# Interface edits in a minibinder against a tetratricopeptide repeat protein

The target is the tetratricopeptide repeat domain-containing protein from Candidatus Nitrosotalea okcheonensis.

Target sequence: MRLEQEFIKLNENTVELLSNKGSILAEKYGKISEALVCYNNALEINPDYVNALIGKGSCLATFGETKTAILFYNEALKIDPRNVDALIGKG

Starting binder sequence: MALLSRREIEERLERAADIDAGGDPSDEEVIERTDVWYSVYLRVREAARRRGSSSPALVPLVRKIQHVNTGSPEDREEAKRLVRELLRAL

The predicted pose of the binder on its target:
């Protein structure tokens, strides 16, 4: 197995782990700032990871940054135009 | 998120691997193992950046990290040992 292929697979797992941690921190522990760090780290690895874009939008909306939150919901919709969570976040 | 030191990774590695092997982790277990694997990821990425794509010694170790939850207890112990070896090499 080539090193590049192993790193791609490692990146995919890491992005998912970070996004899941962010979701738990925000939704179950109310730790919005810590969740935002997780989503930012996930997006550094994969800027198009839909769940992290939506999660970041939700964190920003919670901080009152509504215009910025909408930008991230819109980025998620560019990738998955029928994403229900992104549509609700804009609503 | 706190970036774990190599020492902290070594201390928590067995627990993180056990969480992965057990399946259906609790919320706390998700957070705990994510901190370990993200810190491992950052160190692997730095090593790869320093050496470029020609770091073939890392391939078998990275693969073992991705499959830490395979089969038997012996396989899991070998995976943990290889991760510790990876950390010393980084």
């Amino acid at each position: 197995m080539r090193l590049e292929q192993e790193f791609i697979k490692l990146n995919e797992n890491t992005v998912e782990l970070l996004s899941n941690k962010g979701s738990i921190l925000a939704e179950k522990y109310g730790k919005i700032s810590e969740a935002l760090v997780c989503y930012n780290n996930a997006l550094e690895i994969n800027p198009d990871y839909v769940n992290a874009l939506i999660g970041k939008g939700s964190c920003l909306a919670t901080f009152g940054e509504t215009k910025t939150a909408i930008l991230f919901y819109n980025e998620a919709l560019k990738i998955d135009p029928r994403n229900v969570d992104a549509l609700i976040g804009k609503g | 998120m706190a970036l774990l030191s190599r020492r902290e990774i070594e201390e928590r590695l067995e627990r993180a691997a056990d969480i992965d092997a057990g399946g259906d982790p609790s919320d706390e277990e998700v957070i705990e193992r994510t901190d370990v694997w993200y810190s491992v990821y950052l160190r692997v990425r730095e090593a790869a950046r320093r050496r470029g794509s020609s770091s073939p010694a890392l391939v078998p170790l990275v693969r073992k990290i991705q499959h830490v939850n395979t089969g038997s207890p012996e396989d899991r112990e070998e995976a943990k040992r290889l991760v510790r070896e990876l950390l010393r090499a980084l």

All structures and binding effects described here, however plausible, are computed predictions rather than measurements.

## Helix 2 of the binder

The first design carries W37F, replacing a binder tryptophan that rests against target L17. The result is a predicted loss of binding relative to the start. F37 only grazes L17, and binder R33 loses its own contact with that leucine, suggesting that the larger indole ring holds this patch together.

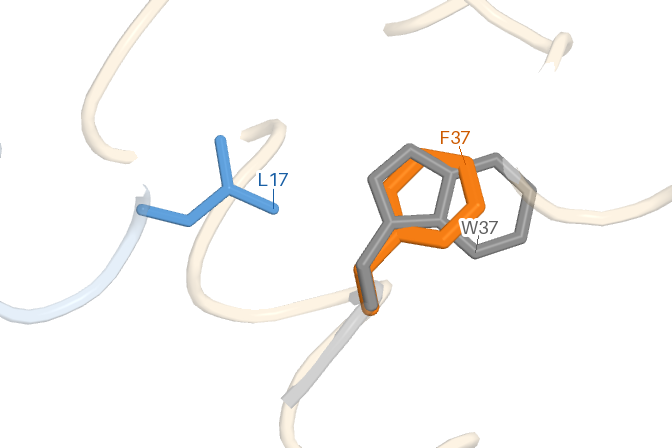
W37F beside target L17, with the old side chain in gray, the new one in orange and the target in blue. Throughout, dashed lines are the polar contacts of just the one model drawn; some don't hold up in repeat predictions, and the text doesn't count them.

The starting sequence remains the working design. Y38D replaces a tyrosine lying against target T14, L18 and N41. A large predicted loss follows, and the binder cannot be placed reliably on the target. Aspartate probably fails to fill the ring's space while bringing charge to a partly nonpolar surface.

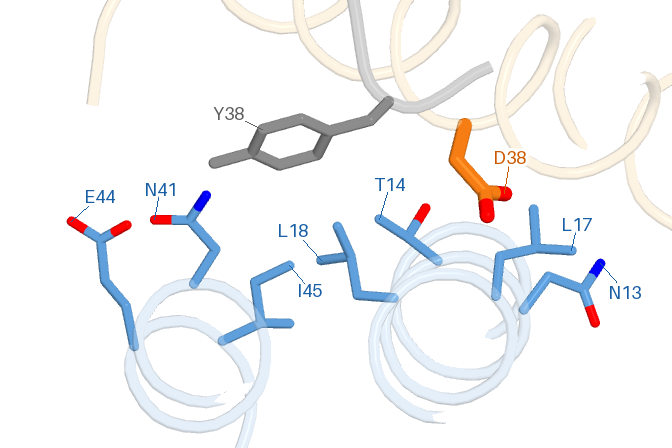
Y38D laid onto the earlier design's pose, near target T14, L18 and N41.

D27E+I31F changes an aspartate that touches target I24 and forms a salt bridge with K28, along with an isoleucine that meets target K21, L25 and Y29. Together the edits give a large predicted loss. No dependable binding arrangement emerges. Either larger side chain might crowd the interface, but their effects cannot be separated.

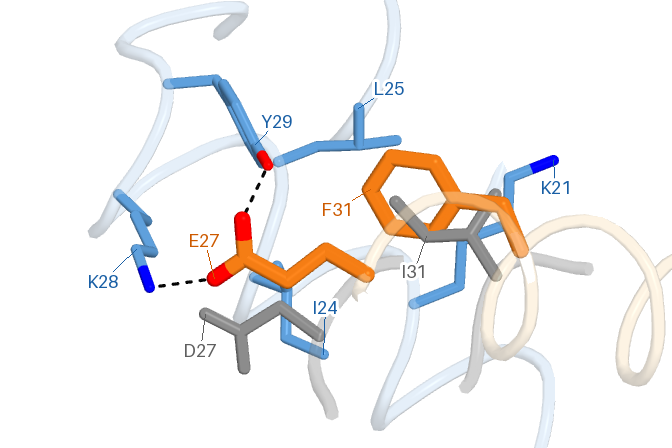
D27E+I31F with target K21, I24, L25, K28 and Y29.

Y38M puts a flexible, nonpolar side chain in place of the tyrosine contacting target T14, L18 and N41. The predicted loss is large, and the binder's placement is again uncertain. Hydrophobicity alone seems insufficient here, which points to a need for a flat, rigid ring.

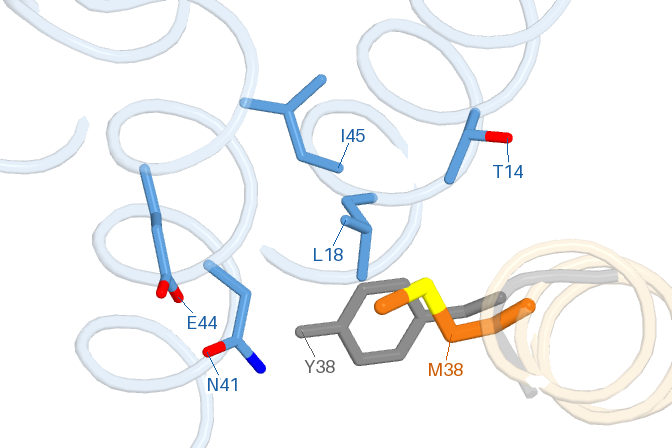
Y38M near target T14, L18 and N41.

Y41E removes a tyrosine that lies against target L10, N11, T14 and I45 and hydrogen-bonds to N11. This design shows a predicted loss. E41 still touches L10, N11 and T14, but the hydrogen bond and I45 contact disappear, as does the salt bridge from binder R45 to target E44. Glutamate likely lacks the reach and packing surface of tyrosine.

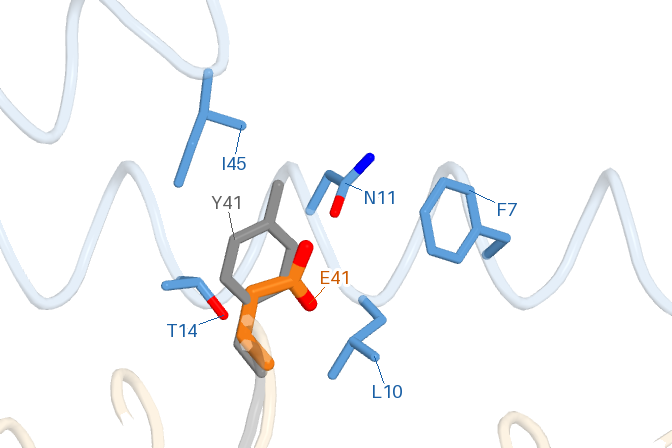
Y41E with target F7, L10, N11, T14 and I45.

E28L replaces a glutamate that touches and hydrogen-bonds to target Y29. It brings a predicted loss. L28 makes no lasting target contact, and binder I31 and R33 lose target Y29 and L17, respectively. Binder D27 now reaches Y29 and W37 reaches target L10, but these contacts apparently cannot make up for a hydrogen bond that leucine's side chain cannot form.

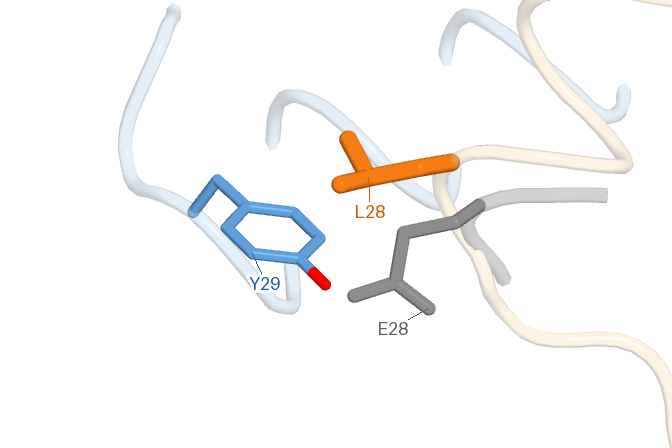
E28L beside target Y29.

D27A+Y38R alters both the aspartate at target I24 and K28 and the tyrosine at target T14, L18 and N41. The outcome is a large predicted loss, with no reliable model of the complex. Removal of the ring could account for it, given the other edits at position 38, although alanine also gives up the charge that pairs with K28.

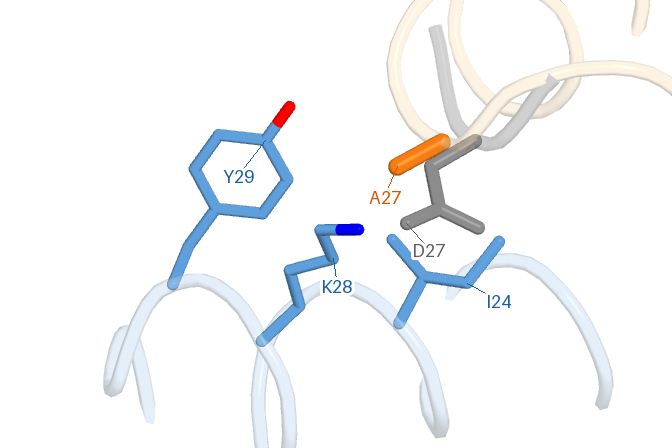
D27A with target I24, K28 and Y29.

Y38F+P73D, also made on the starting sequence, removes the hydroxyl from that same tyrosine and replaces a helix 4 proline that has no stable target contact. The pair yields a predicted gain and becomes the working design. F38 keeps target L18 and N41 but not T14, while binder M1 gains target C38 and binder R63 gains target L10. The ring appears sufficient without its hydroxyl, though neither edit can be credited alone.

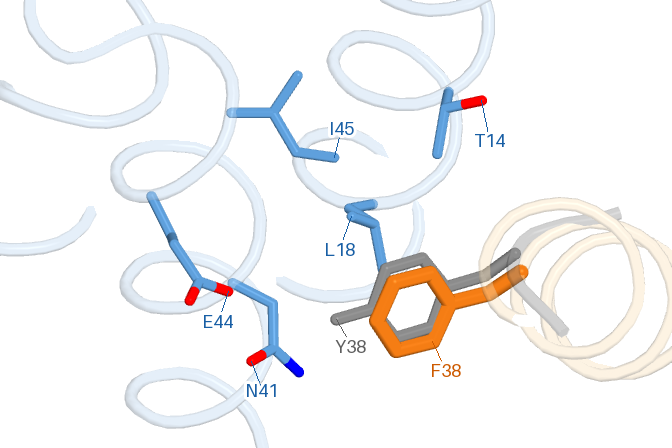
Y38F near target T14, L18 and N41.

## Helix 3 and the surrounding positions

In helix 3, V59T replaces a valine that touches target E6, F7 and L10 in the working design. A predicted loss results. T59 retains only E6, and binder M1 leaves target K21 and C38. New contacts form from binder F38, V44 and V62 to target T14, F7 and L10, respectively, and binder R63 no longer sits near the like-charged target K9. These apparently do not offset placing a polar hydroxyl at a nonpolar patch.

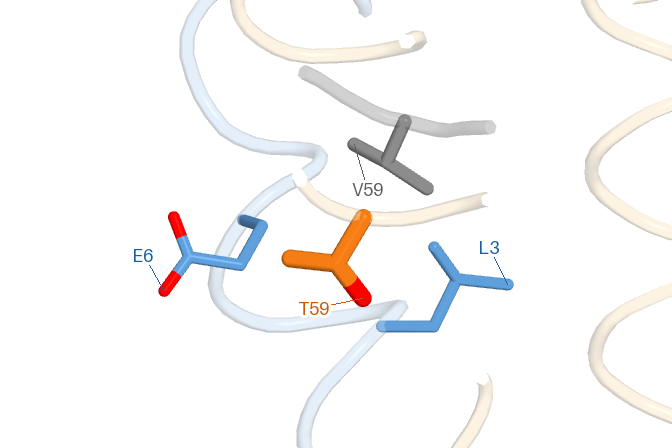
V59T near target L3 and E6, with the old binder laid onto the new pose.

A89L enlarges a helix 4 alanine that makes no persistent contact with the target. The edit produces a predicted gain and joins the working design. L89 does not engage the target either, and binder M1 loses target C38, so the contacts do not explain the result. Better packing within the binder is one possibility.

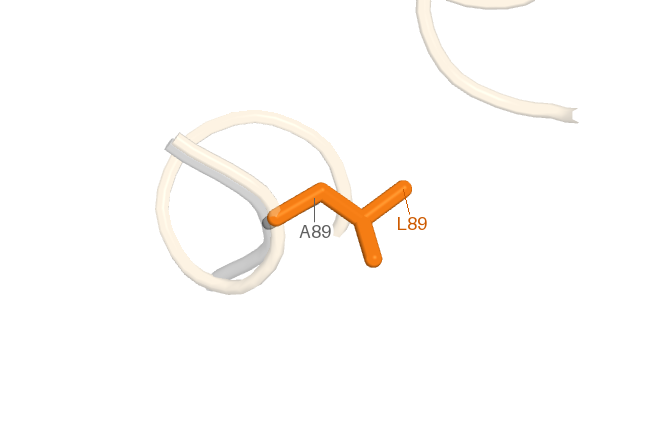
A89L, with no target residue close enough to be drawn.

W37F is next made on this updated working design, where the helix 2 tryptophan still rests on target L17. Here the predicted loss is large. F37 again scarcely reaches L17, binder R33 loses that leucine, and binder V30 loses target N20. Binder T34 gains a hydrogen bond to the L17 backbone and V59 gains target L3, but both W37F designs suggest that the smaller ring covers L17 too poorly.

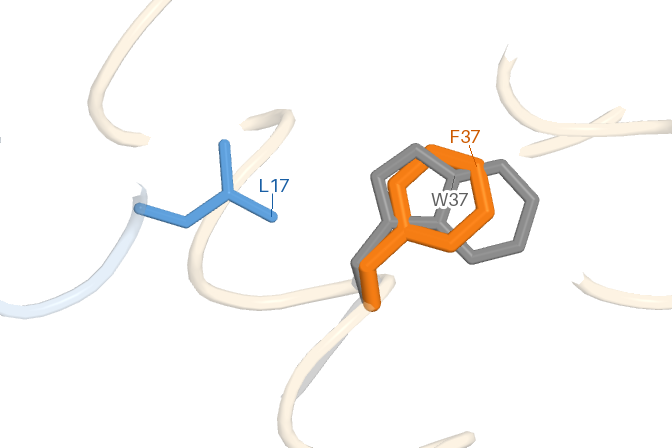
W37F next to target L17.

R45A+V62H replaces the helix 2 arginine that forms a salt bridge with target E44 and a helix 3 valine that brushes target L10. This combination gives a large predicted loss. Neither new residue holds a target contact, and the binder shifts, separating its V59 from target F7 and L10 and removing R63's packing against target E6. The missing salt bridge, the bulkier histidine or both may be responsible.

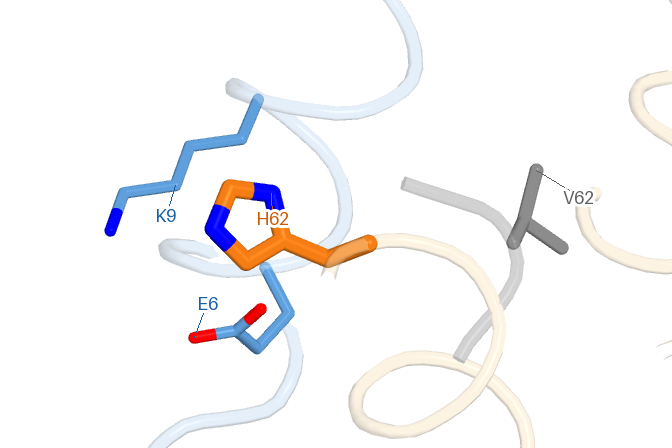
V62H near target E6 and K9, with the old binder laid onto the new pose.

E14Y changes a glutamate in binder helix 1 that has no stable contact with the target. A predicted gain follows, and the working design now carries E14Y+Y38F+P73D+A89L. Y14 forms no lasting target contact either, so the interface offers no explanation.

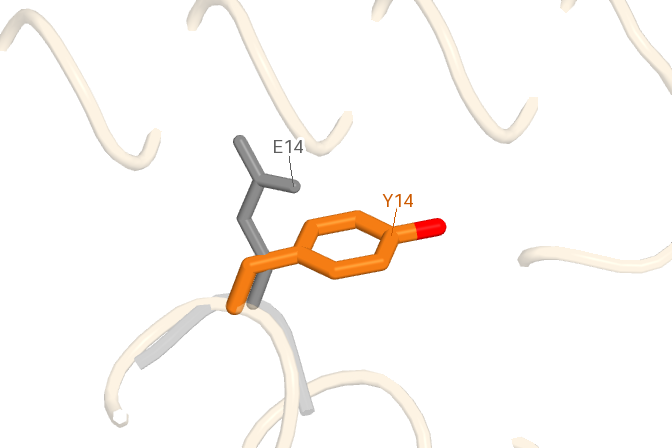
E14Y, with no target residue near enough to be shown.

V59L lengthens the valine lying against target E6, F7 and L10. The design incurs a large predicted loss. L59 keeps E6 and F7 but trades L10 for target L3, and binder R63 stops packing against E6 and L10. Taken with V59T, this suggests that the site needs a side chain both compact and nonpolar.

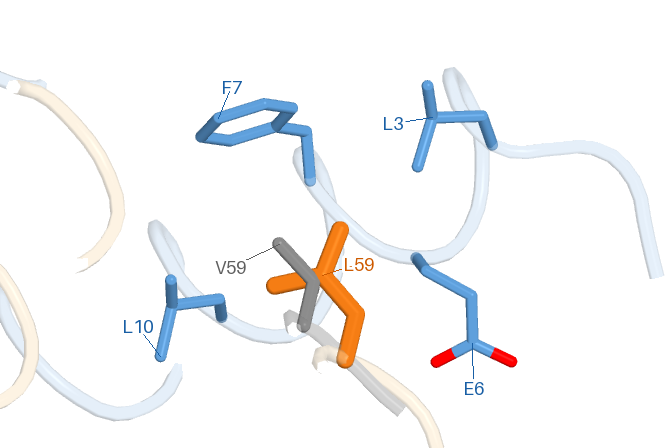
V59L with target L3, E6, F7 and L10.

## The ends of the interface

D27N neutralizes the aspartate that touches target I24 and K28 and forms a salt bridge with the lysine. Predicted binding is essentially unchanged, and the edit is not kept. N27 retains only I24, and binder R45 loses a contact with target F7. The K28 salt bridge thus seems to contribute little, perhaps because water competes for these charges.

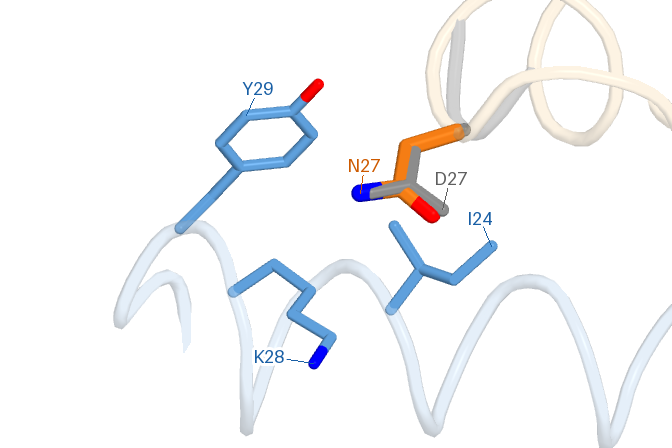
D27N with target I24, K28 and Y29.

M1S+V59L replaces the binder's first residue, a loop methionine touching target K21 and C38 in the current model, and the valine at target E6, F7 and L10. Against the working design, it registers a predicted loss. S1 only skims K21, and L59 keeps E6 and F7 but misses L10. Binder Y41 loses its packing and hydrogen bond with target N11, and binder R45 leaves F7, while binder T34 gains a hydrogen bond to the target L17 backbone and binder V44 gains L10. The earlier V59L design makes leucine the likelier cause, but M1S is untested alone.

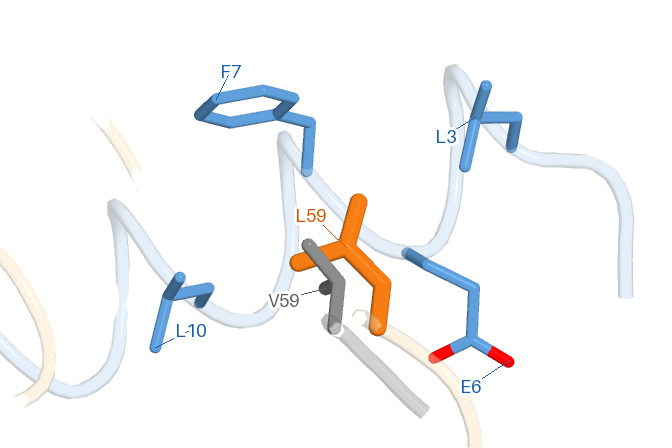
V59L beside target L3, E6, F7 and L10.

## The whole interface

The best design is E14Y+Y38F+P73D+A89L, with a large predicted gain over the start and a confidently modelled interface.

Final binder sequence: MALLSRREIEERLYRAADIDAGGDPSDEEVIERTDVWFSVYLRVREAARRRGSSSPALVPLVRKIQHVNTGSDEDREEAKRLVRELLRLL

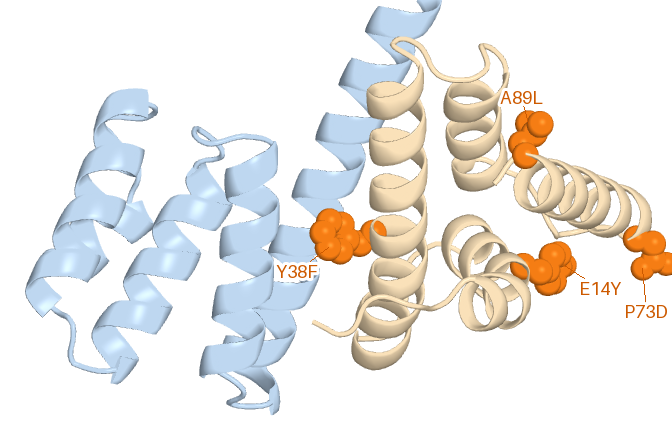
The final complex, with the target in pale blue, the binder in pale orange and the side chains changed by E14Y+Y38F+P73D+A89L as orange spheres.

The predictions favor a binder that presents a row of aromatic side chains along helix 2. Position 37 prefers tryptophan over target L17, position 38 an aromatic ring against target L18 and N41, and position 41 a tyrosine that reaches target I45 and hydrogen-bonds to N11. On helix 3, position 59 suits a compact, nonpolar valine against target F7 and L10.

Around this core, the predictions favor keeping the hydrogen bond from binder E28 to target Y29, whereas position 27 tolerates neutral asparagine. The best design also retains packing by binder V30, I31 and T34, and salt bridges from binder D35, R45 and R63 to target K21, E44 and E6, respectively, although none of these residues is tested alone. Binder Y14 and L89 improve predicted binding without steady target contacts.

The changes to avoid, according to the predictions, are a smaller ring at binder position 37, a nonaromatic residue at 38, glutamate at 41, leucine at 28, and a more polar or longer side chain at 59, along with the pairs D27E+I31F and R45A+V62H.